Side-chain replacements in a minibinder against a DUF985 domain-containing protein

The target was a DUF985 domain-containing protein with the sequence: MTQDRSGTGNSAVALIEQLRLQPHPEGGWYRETWRAGTQPGTGGERAAGTAILFLLRAGESSHWHRVDAEELWIWQAGDPLELRLAESDYAEVTSLRLGADVAQGEAPQGVVPTGHWQATRPLTPDEGAHGWSLVSCVVVPGFDFAGFELAPPGWEPGQDTSGQGTSEKGTPGQE

The starting design was a 67-residue minibinder with the sequence: SKKENEEFFKRFKRLFKELQKAASKEEGEEEIKEIVEKLLEFAEEVSDKDPELAEMIINFAEKFLER

Predicted structure:
């Protein structure tokens, strides 16, 4: 078999196995590849930073979630990835197309500020699709599930406030 | 309610942490099965109150069985 566009890491199943990825609660498949030492002033338990490999198969998504730290998404391979962001429960959703094709407006990296809602999904092209997207995600200070919040399925930030949490109205992004 | 959702999600996070720990062990297969069972029981427990969360828990738990 000759090499083609899918020759390296040619199926998502092979990549998940080769990279030893495990399911993530937000969706997709991950493995922590780096964890820095603890940072003074955090009670001695929080790493200064973490990095993971993260893979989404076509049709999968990273559900709306937020973390109590900054997160850097670094596109590595596969199909482009849409990164959607919202500053708060009520803020307008913005998006960024992560990928290698800078000439077509794709960004190789995207930053999610602390506490912003984030969601991602592969953007599967009509032709030449890999069927998966692979990124690195770096979280500073390091990722901790104590600071991880997953939104209910079907919830989205923005104009529809009826499906959001029961916190007091009128304070977008403060709660 | 948001309070109920937070309590359910805290339980999910604890079980997830146990599952990650078990999955990092070379001898963790039996423990993984036990924790997956707990996750599926938890999904059933919450299904009346939050069927979408229950489905999310099931989808997550079943991926561990695919491996």
């Amino acid at each position: 078999m000759t090499q083609d566009r899918s020759g390296t890491g040619n199926s998502a199943v092979a990549l998940i196995e080769q990279l030893r990825l495990q399911p993530h609660p937000e969706g997709g498949w991950y493995r922590e590849t780096w964890r820095a030492g603890t940072q003074p002033g955090t009670g001695g338990e929080r790493a200064a930073g973490t990095a993971i490999l993260f893979l989404l198969r076509a049709g999968e998504s990273s559900h709306w979630h937020r973390v109590d730290a900054e997160e850097l998404w670094i596109w590595q391979a596969g199909d482009p990835l849409e990164l959607r962001l919202a500053e708060s429960d009520y803020a307008e959703v913005t998006s960024l197309r992560l990928g290698a094709d800078v000439a077509q407006g794709e960004a190789p990296q995207g930053v999610v500020p602390t506490g912003h809602w984030q969601a991602t999904r592969p953007l599967t092209p009509d032709e030449g699709a890999h069927g998966w997207s692979l990124v690195s995600c770096v979280v500073v200070p390091g990722f901790d599930f104590a600071g991880f919040e997953l939104a209910p399925p079907g919830w989205e930030p923005g104009q529809d406030t009826s499906g959001q949490g029961t916190s007091e109205k009128g304070t977008p992004g403060q709660e | 309610s948001k309070k109920e959702n937070e309590e359910f999600f805290k339980r999910f996070k604890r079980l997830f942490k146990e599952l990650q720990k078990a999955a990092s062990k070379e001898e963790g297969e039996e423990e993984i099965k036990e924790i997956v069972e707990k996750l599926l029981e938890f999904a059933e427990e919450v299904s009346d109150k939050d069927p979408e969360l229950a489905e999310m828990i099931i989808n997550f738990a079943e991926k561990f069985l695919e491996r």

The site comprised two main stretches of the target, Gln22 to Tyr30 and Phe145 to Gly154, both rich in prolines and aromatic rings, together with Arg57, Glu60 and His63. The binder met it with helices 1 and 3. Every structure and binding effect described here was computed, not measured. Each trial was compared with the parent sequence, meaning the best design up to that point.

Trial 1 changed binder Phe16 to Asn and Arg67 to Glu, and predicted affinity decreased. In helix 1, Phe16 had rested against target Pro25 and Phe145, whereas the terminal Arg67 had only grazed the target. The variant could not be placed reliably, so the loss of aromatic packing remained only a plausible cause.

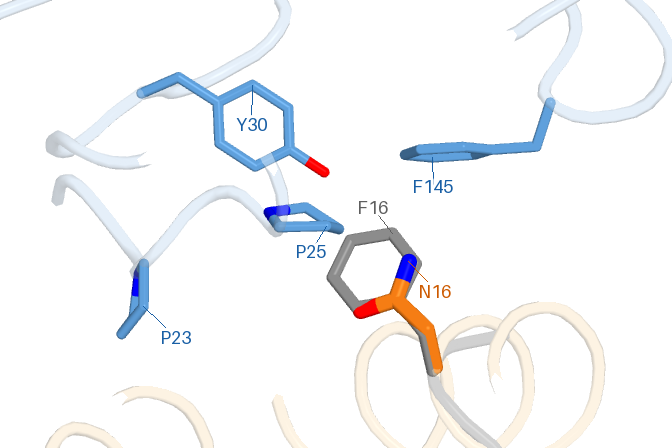
Phe16 to Asn, overlaid on the parent pose, with the old side chain gray, the new one orange and target Pro23, Pro25, Tyr30 and Phe145 blue. In every panel, a dashed line is a polar contact in that particular model; the discussion ignores those that don't recur across predictions.

In trial 2, Phe64 to Gln and Glu66 to Asp, both in helix 3, reduced predicted binding. Phe64 had covered target Pro23, and Glu66 had lightly touched target Trp29 and Arg57. A polar amide may cover proline poorly, but no dependable pose supported that reading.

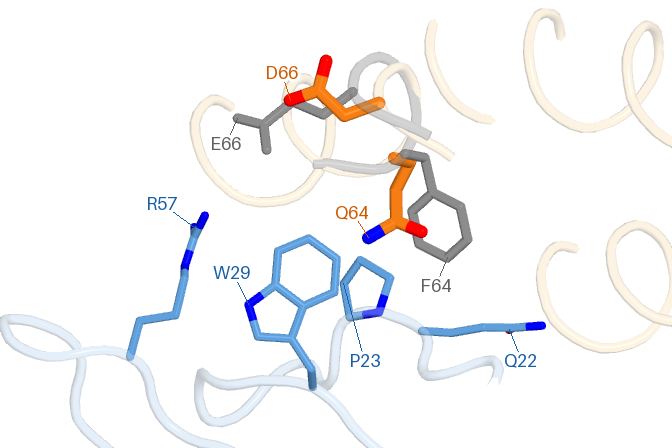
Phe64 to Gln and Glu66 to Asp, overlaid on the parent pose near target Gln22, Pro23, Trp29 and Arg57.

Trial 3 combined Lys2 to Ser with Phe64 to Val and left predicted binding essentially unchanged. Lys2 had made no lasting target contact. Valine might have preserved some nonpolar contact with target Pro23, although the variant's placement was uncertain.

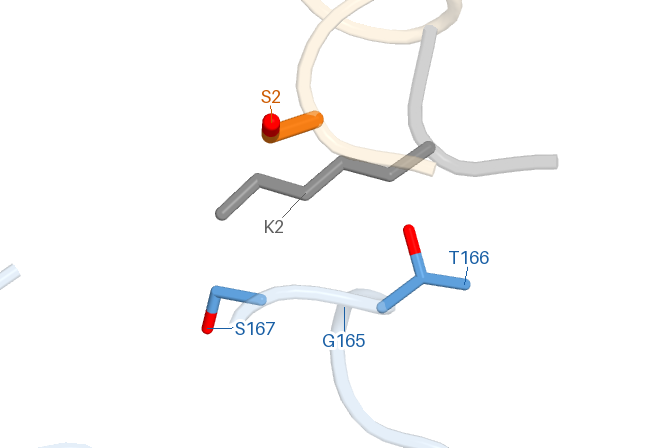
Lys2 to Ser, overlaid on the parent pose near target Gly165, Thr166 and Ser167.

Lys2 to His and Gln20 to Trp, in trial 4, were computed to be roughly neutral. Position 2 still lacked a steady partner. In helix 1, Gln20 had hydrogen-bonded to target Tyr30 and lain against Phe145. Tryptophan kept both interactions and added packing against Tyr30, without evident benefit.

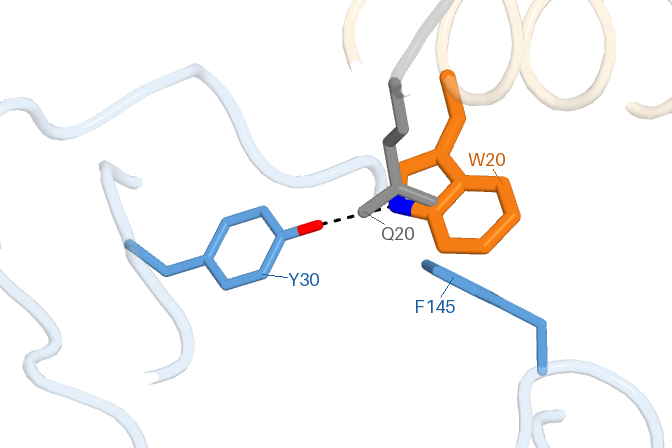
Gln20 to Trp beside target Tyr30 and Phe145.

Trial 5 introduced Phe9 to Tyr and Arg67 to Thr, with little change in predicted affinity. Phe9, in helix 1, had leaned on target Leu150. Tyrosine retains an aromatic ring, but the model was too uncertain to show whether that contact survived.

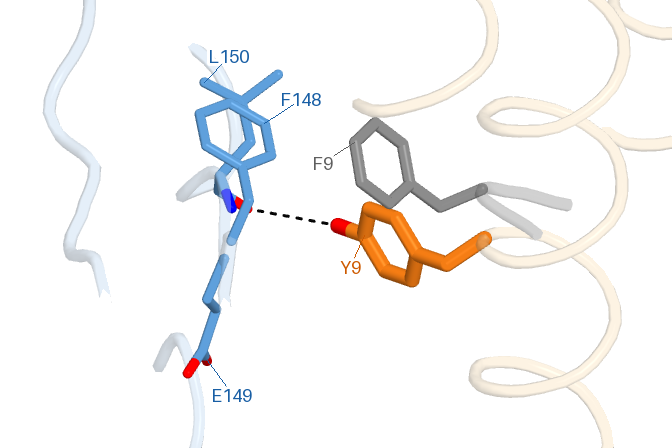
Phe9 to Tyr beside target Phe148, Glu149 and Leu150.

Trial 6 changed Gln20 to Met and Lys63 to Arg, producing a large predicted gain. Met20 gave up the hydrogen bond to target Tyr30 and lay against Pro25, Tyr30 and Phe145, a cluster of rings suited to a flexible nonpolar side chain. In helix 3, Arg63 lost the lysine's salt bridge to target Glu60, kept its contacts with Pro23 and Trp29, reached Gly27, and hydrogen-bonded to the backbone of His24 and Gly28. A guanidinium group can donate hydrogen bonds in several directions, which may have anchored it to this stretch. Neither replacement was tested alone, and both entered the parent sequence.

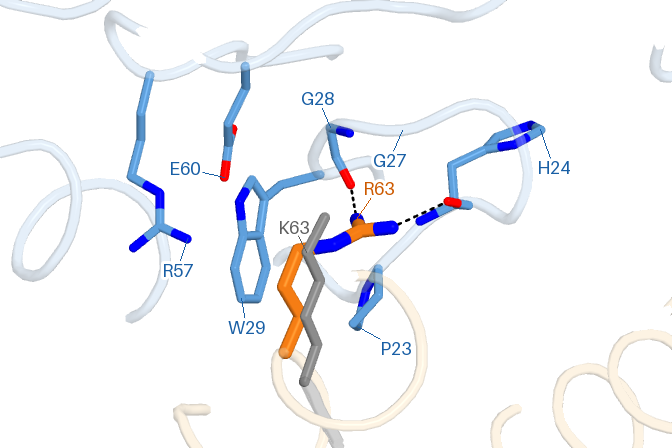
Lys63 to Arg among target Pro23, His24, Gly27, Gly28, Trp29, Arg57 and Glu60.

With Ala23 to Arg and Phe64 to Tyr, the trial 7 variant was predicted to bind far worse. Binder Ala23 had only brushed target Gln22. The arginine pressed against it and hydrogen-bonded to target Tyr30, while binder Met20 lost its contact with that ring. Tyr64 stayed on target Pro23. Competition for Tyr30 was one possible cause, though the added hydroxyl at position 64 could also have been costly.

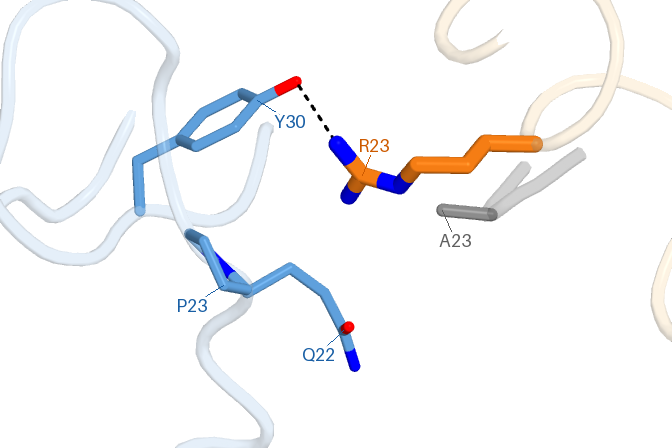
Binder Ala23 to Arg beside target Gln22, Pro23 and Tyr30.

In trial 8, Phe64 to Asp and Glu66 to Trp sharply decreased predicted affinity. In the parent sequence, Phe64 covered target Pro23, and Glu66 now lay against target Trp29 and formed a salt bridge with Arg57. No reliable pose emerged, but placing a charge by the proline and removing the arginine's partner could each have contributed.

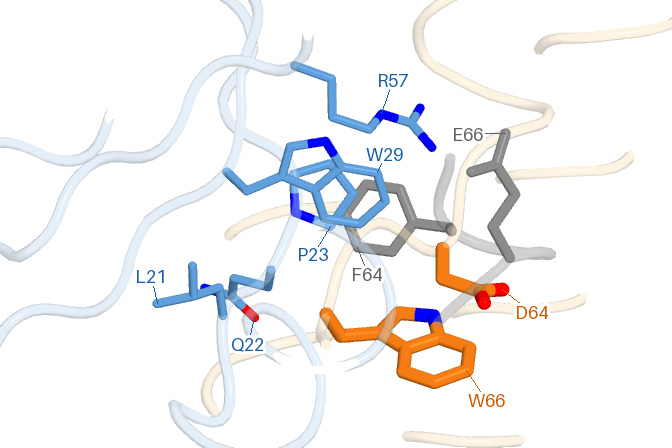
Phe64 to Asp and Glu66 to Trp, overlaid on the parent pose near target Leu21, Gln22, Pro23, Trp29 and Arg57.

Trial 9 changed Glu6 to Met and Ser24 to Arg, and predicted binding improved. Neither helix 1 position had previously held a steady contact. Met6 only grazed target Gln174, while Arg24 formed a salt bridge with target Glu32, close to the like-charged Arg35. The new ion pair may have outweighed that repulsion, although its effect was not isolated. Both replacements were carried forward.

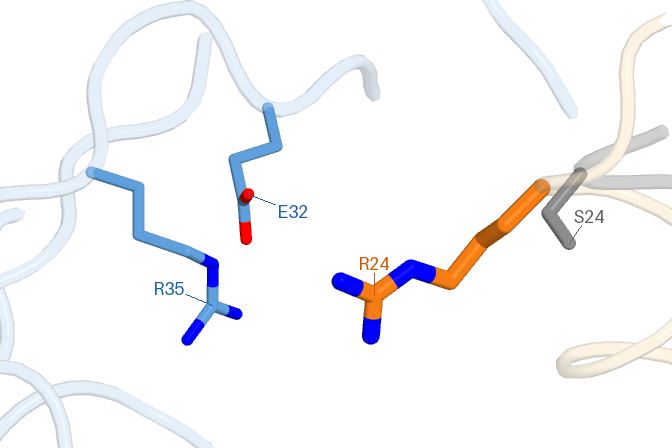
Ser24 to Arg beside target Glu32 and Arg35.

Phe16 to Tyr and Arg63 to Tyr, in trial 10, brought a large predicted loss. The binder shifted, and Tyr63 settled on target Pro25, Tyr30 and Phe145 without the arginine's backbone hydrogen bonds. Phe16 had packed against target Pro25, Phe148 and Leu150, whereas Tyr16 merely skimmed Phe148 to Leu150. Binder Phe9 also left target Leu150, and Met20 left Tyr30. New contacts, including a salt bridge from binder Lys13 to target Glu149, apparently did not compensate.

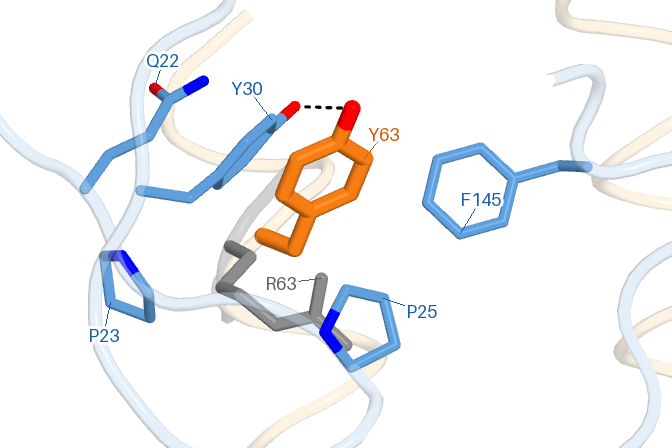
Arg63 to Tyr, with the earlier binder overlaid on the new pose, near target Gln22, Pro23, Pro25, Tyr30 and Phe145.

Trial 11 paired Lys2 to Glu with Phe9 to Trp and was computed to be strongly unfavorable. Position 2 lost a faint contact with target Ser167, while Trp9 spanned target Leu150 to Pro153 just as Phe9 had. The contacts did not explain so large an effect.

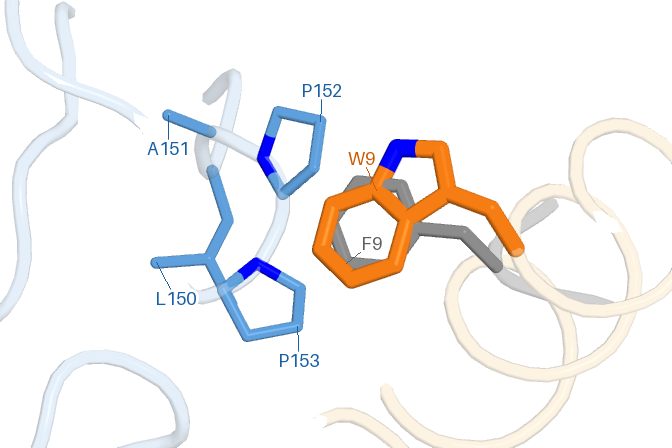
Phe9 to Trp beside target Leu150, Ala151, Pro152 and Pro153.

In trial 12, Met6 to Asn and Phe12 to Trp greatly reduced predicted binding. Met6 and Phe12 had made only marginal contacts, with target Gln174 and Leu150 respectively, and the variant had no trustworthy pose. Asparagine's low helix propensity or tryptophan's bulk might have disturbed helix 1.

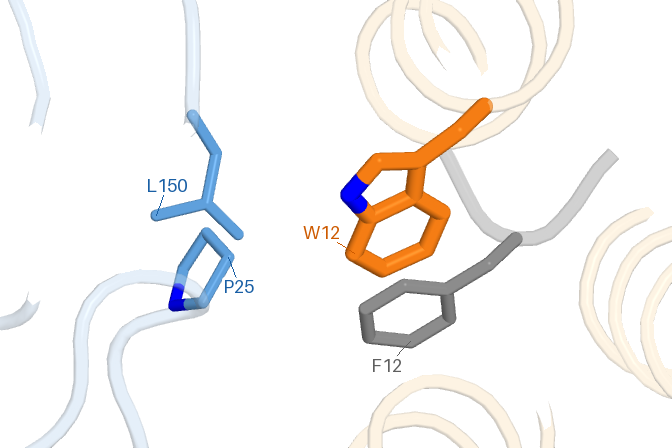
Phe12 to Trp near target Pro25 and Leu150.

Trial 13 changed Phe64 to Trp alone, and predicted affinity increased. The indole kept the contact with target Pro23 and extended to Gln22, suggesting that its broader face covered this stretch more fully. Trp64 joined the parent sequence.

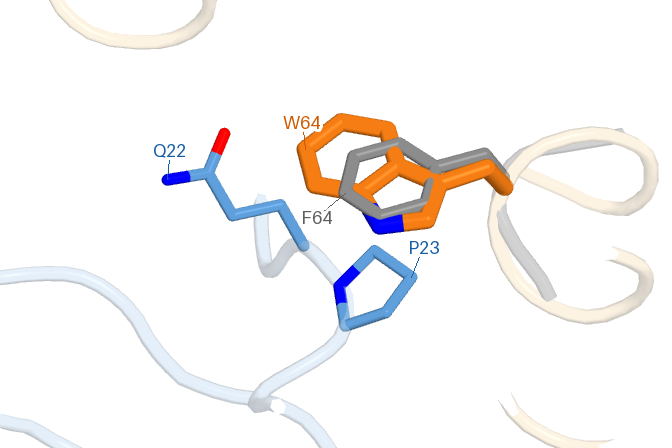
Phe64 to Trp beside target Gln22 and Pro23.

Phe12 to Lys, in trial 14, caused a large predicted loss. Both side chains only brushed target Leu150, but binder Phe16 lost its packing against target Phe148 and Leu150, while binder Met56 gained contact with Leu150. Phe12 may therefore have mattered indirectly, by supporting Phe16 one helical turn away.

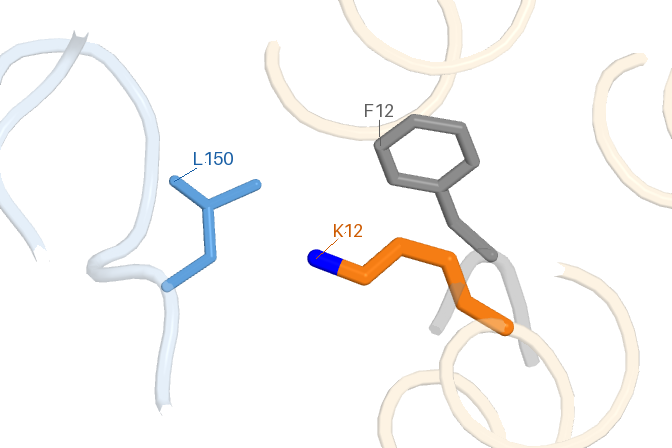
Phe12 to Lys near target Leu150.

Trial 15 changed Phe16 to Tyr alone and left predicted binding about the same, so phenylalanine was retained. Tyrosine kept the contacts with target Pro25, Phe148 and Leu150. This tolerance suggested that the loss in trial 10 arose mainly from replacing Arg63.

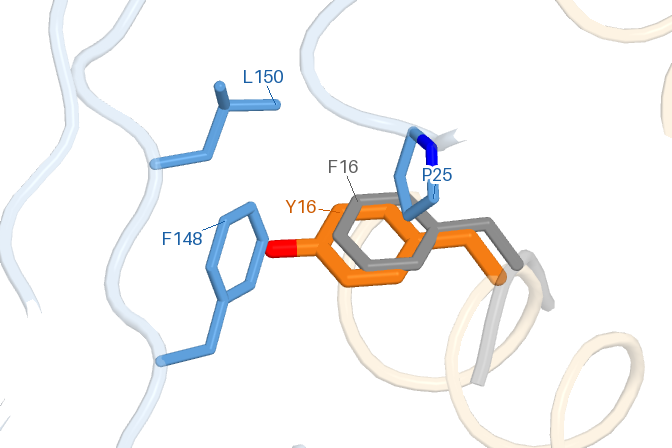
Phe16 to Tyr beside target Pro25, Phe148 and Leu150.

With Glu52 to Lys and Leu53 to Arg in helix 3, the trial 16 variant was predicted to bind much worse. Both positions still touched target Pro153, and Arg53 also reached Pro152. However, the binder moved, and its Phe9 lost target Ala151, Pro152 and Pro153, while helix 1 gained contacts with target Pro25, Tyr30 and Phe145. The long cationic side chains may have displaced Phe9 from this nonpolar loop.

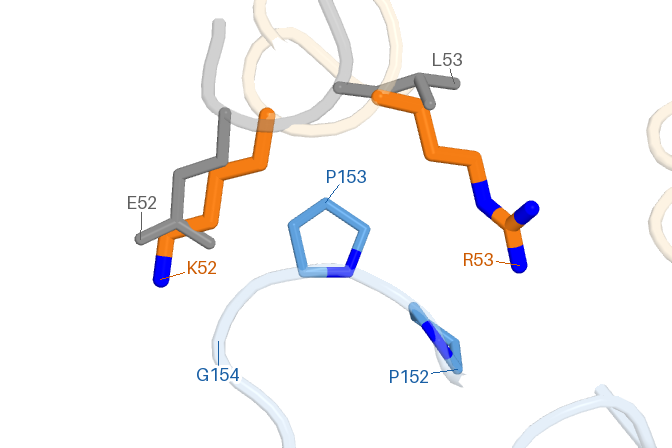
Glu52 to Lys and Leu53 to Arg beside target Pro152, Pro153 and Gly154.

The best design overall came from trial 13 and carried Met6, Met20, Arg24, Arg63 and Trp64. It was predicted to bind far better than the starting design, with a confidently modelled interface.

Its sequence was: SKKENMEFFKRFKRLFKELMKAARKEEGEEEIKEIVEKLLEFAEEVSDKDPELAEMIINFAERWLER

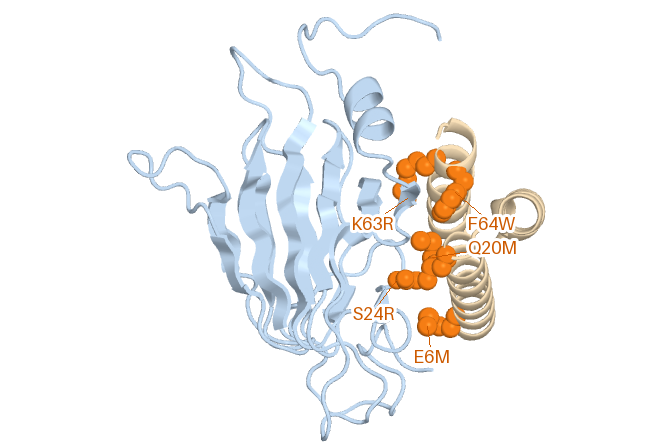
The final complex, with the target pale blue, the binder pale orange and side chains differing from the start as orange spheres.

Taken together, the predictions favored nonpolar cover for the target's prolines and aromatic rings. On binder helix 1, this meant Phe9 along target Leu150 to Pro153, Phe or Tyr at position 16 against Pro25, Phe148 and Leu150, and Phe12 in apparent support. On helix 3, Glu52, Leu53 and Met56 met target Pro153, Phe60 covered Pro23 to Pro25, and tryptophan was preferred at position 64. The favored designs also paired methionine at position 20 with an Arg63 that bonded to the target backbone, and Met6 with an Arg24 facing target Glu32, while keeping Glu66 opposite target Arg57. The predictions argued against lysine at position 12 and, less certainly because the replacements came in pairs, against tryptophan at 9 or 12, asparagine at 16, arginine at 23, positive charges at 52 and 53, tyrosine at 63, and glutamine, aspartate or tyrosine at 64.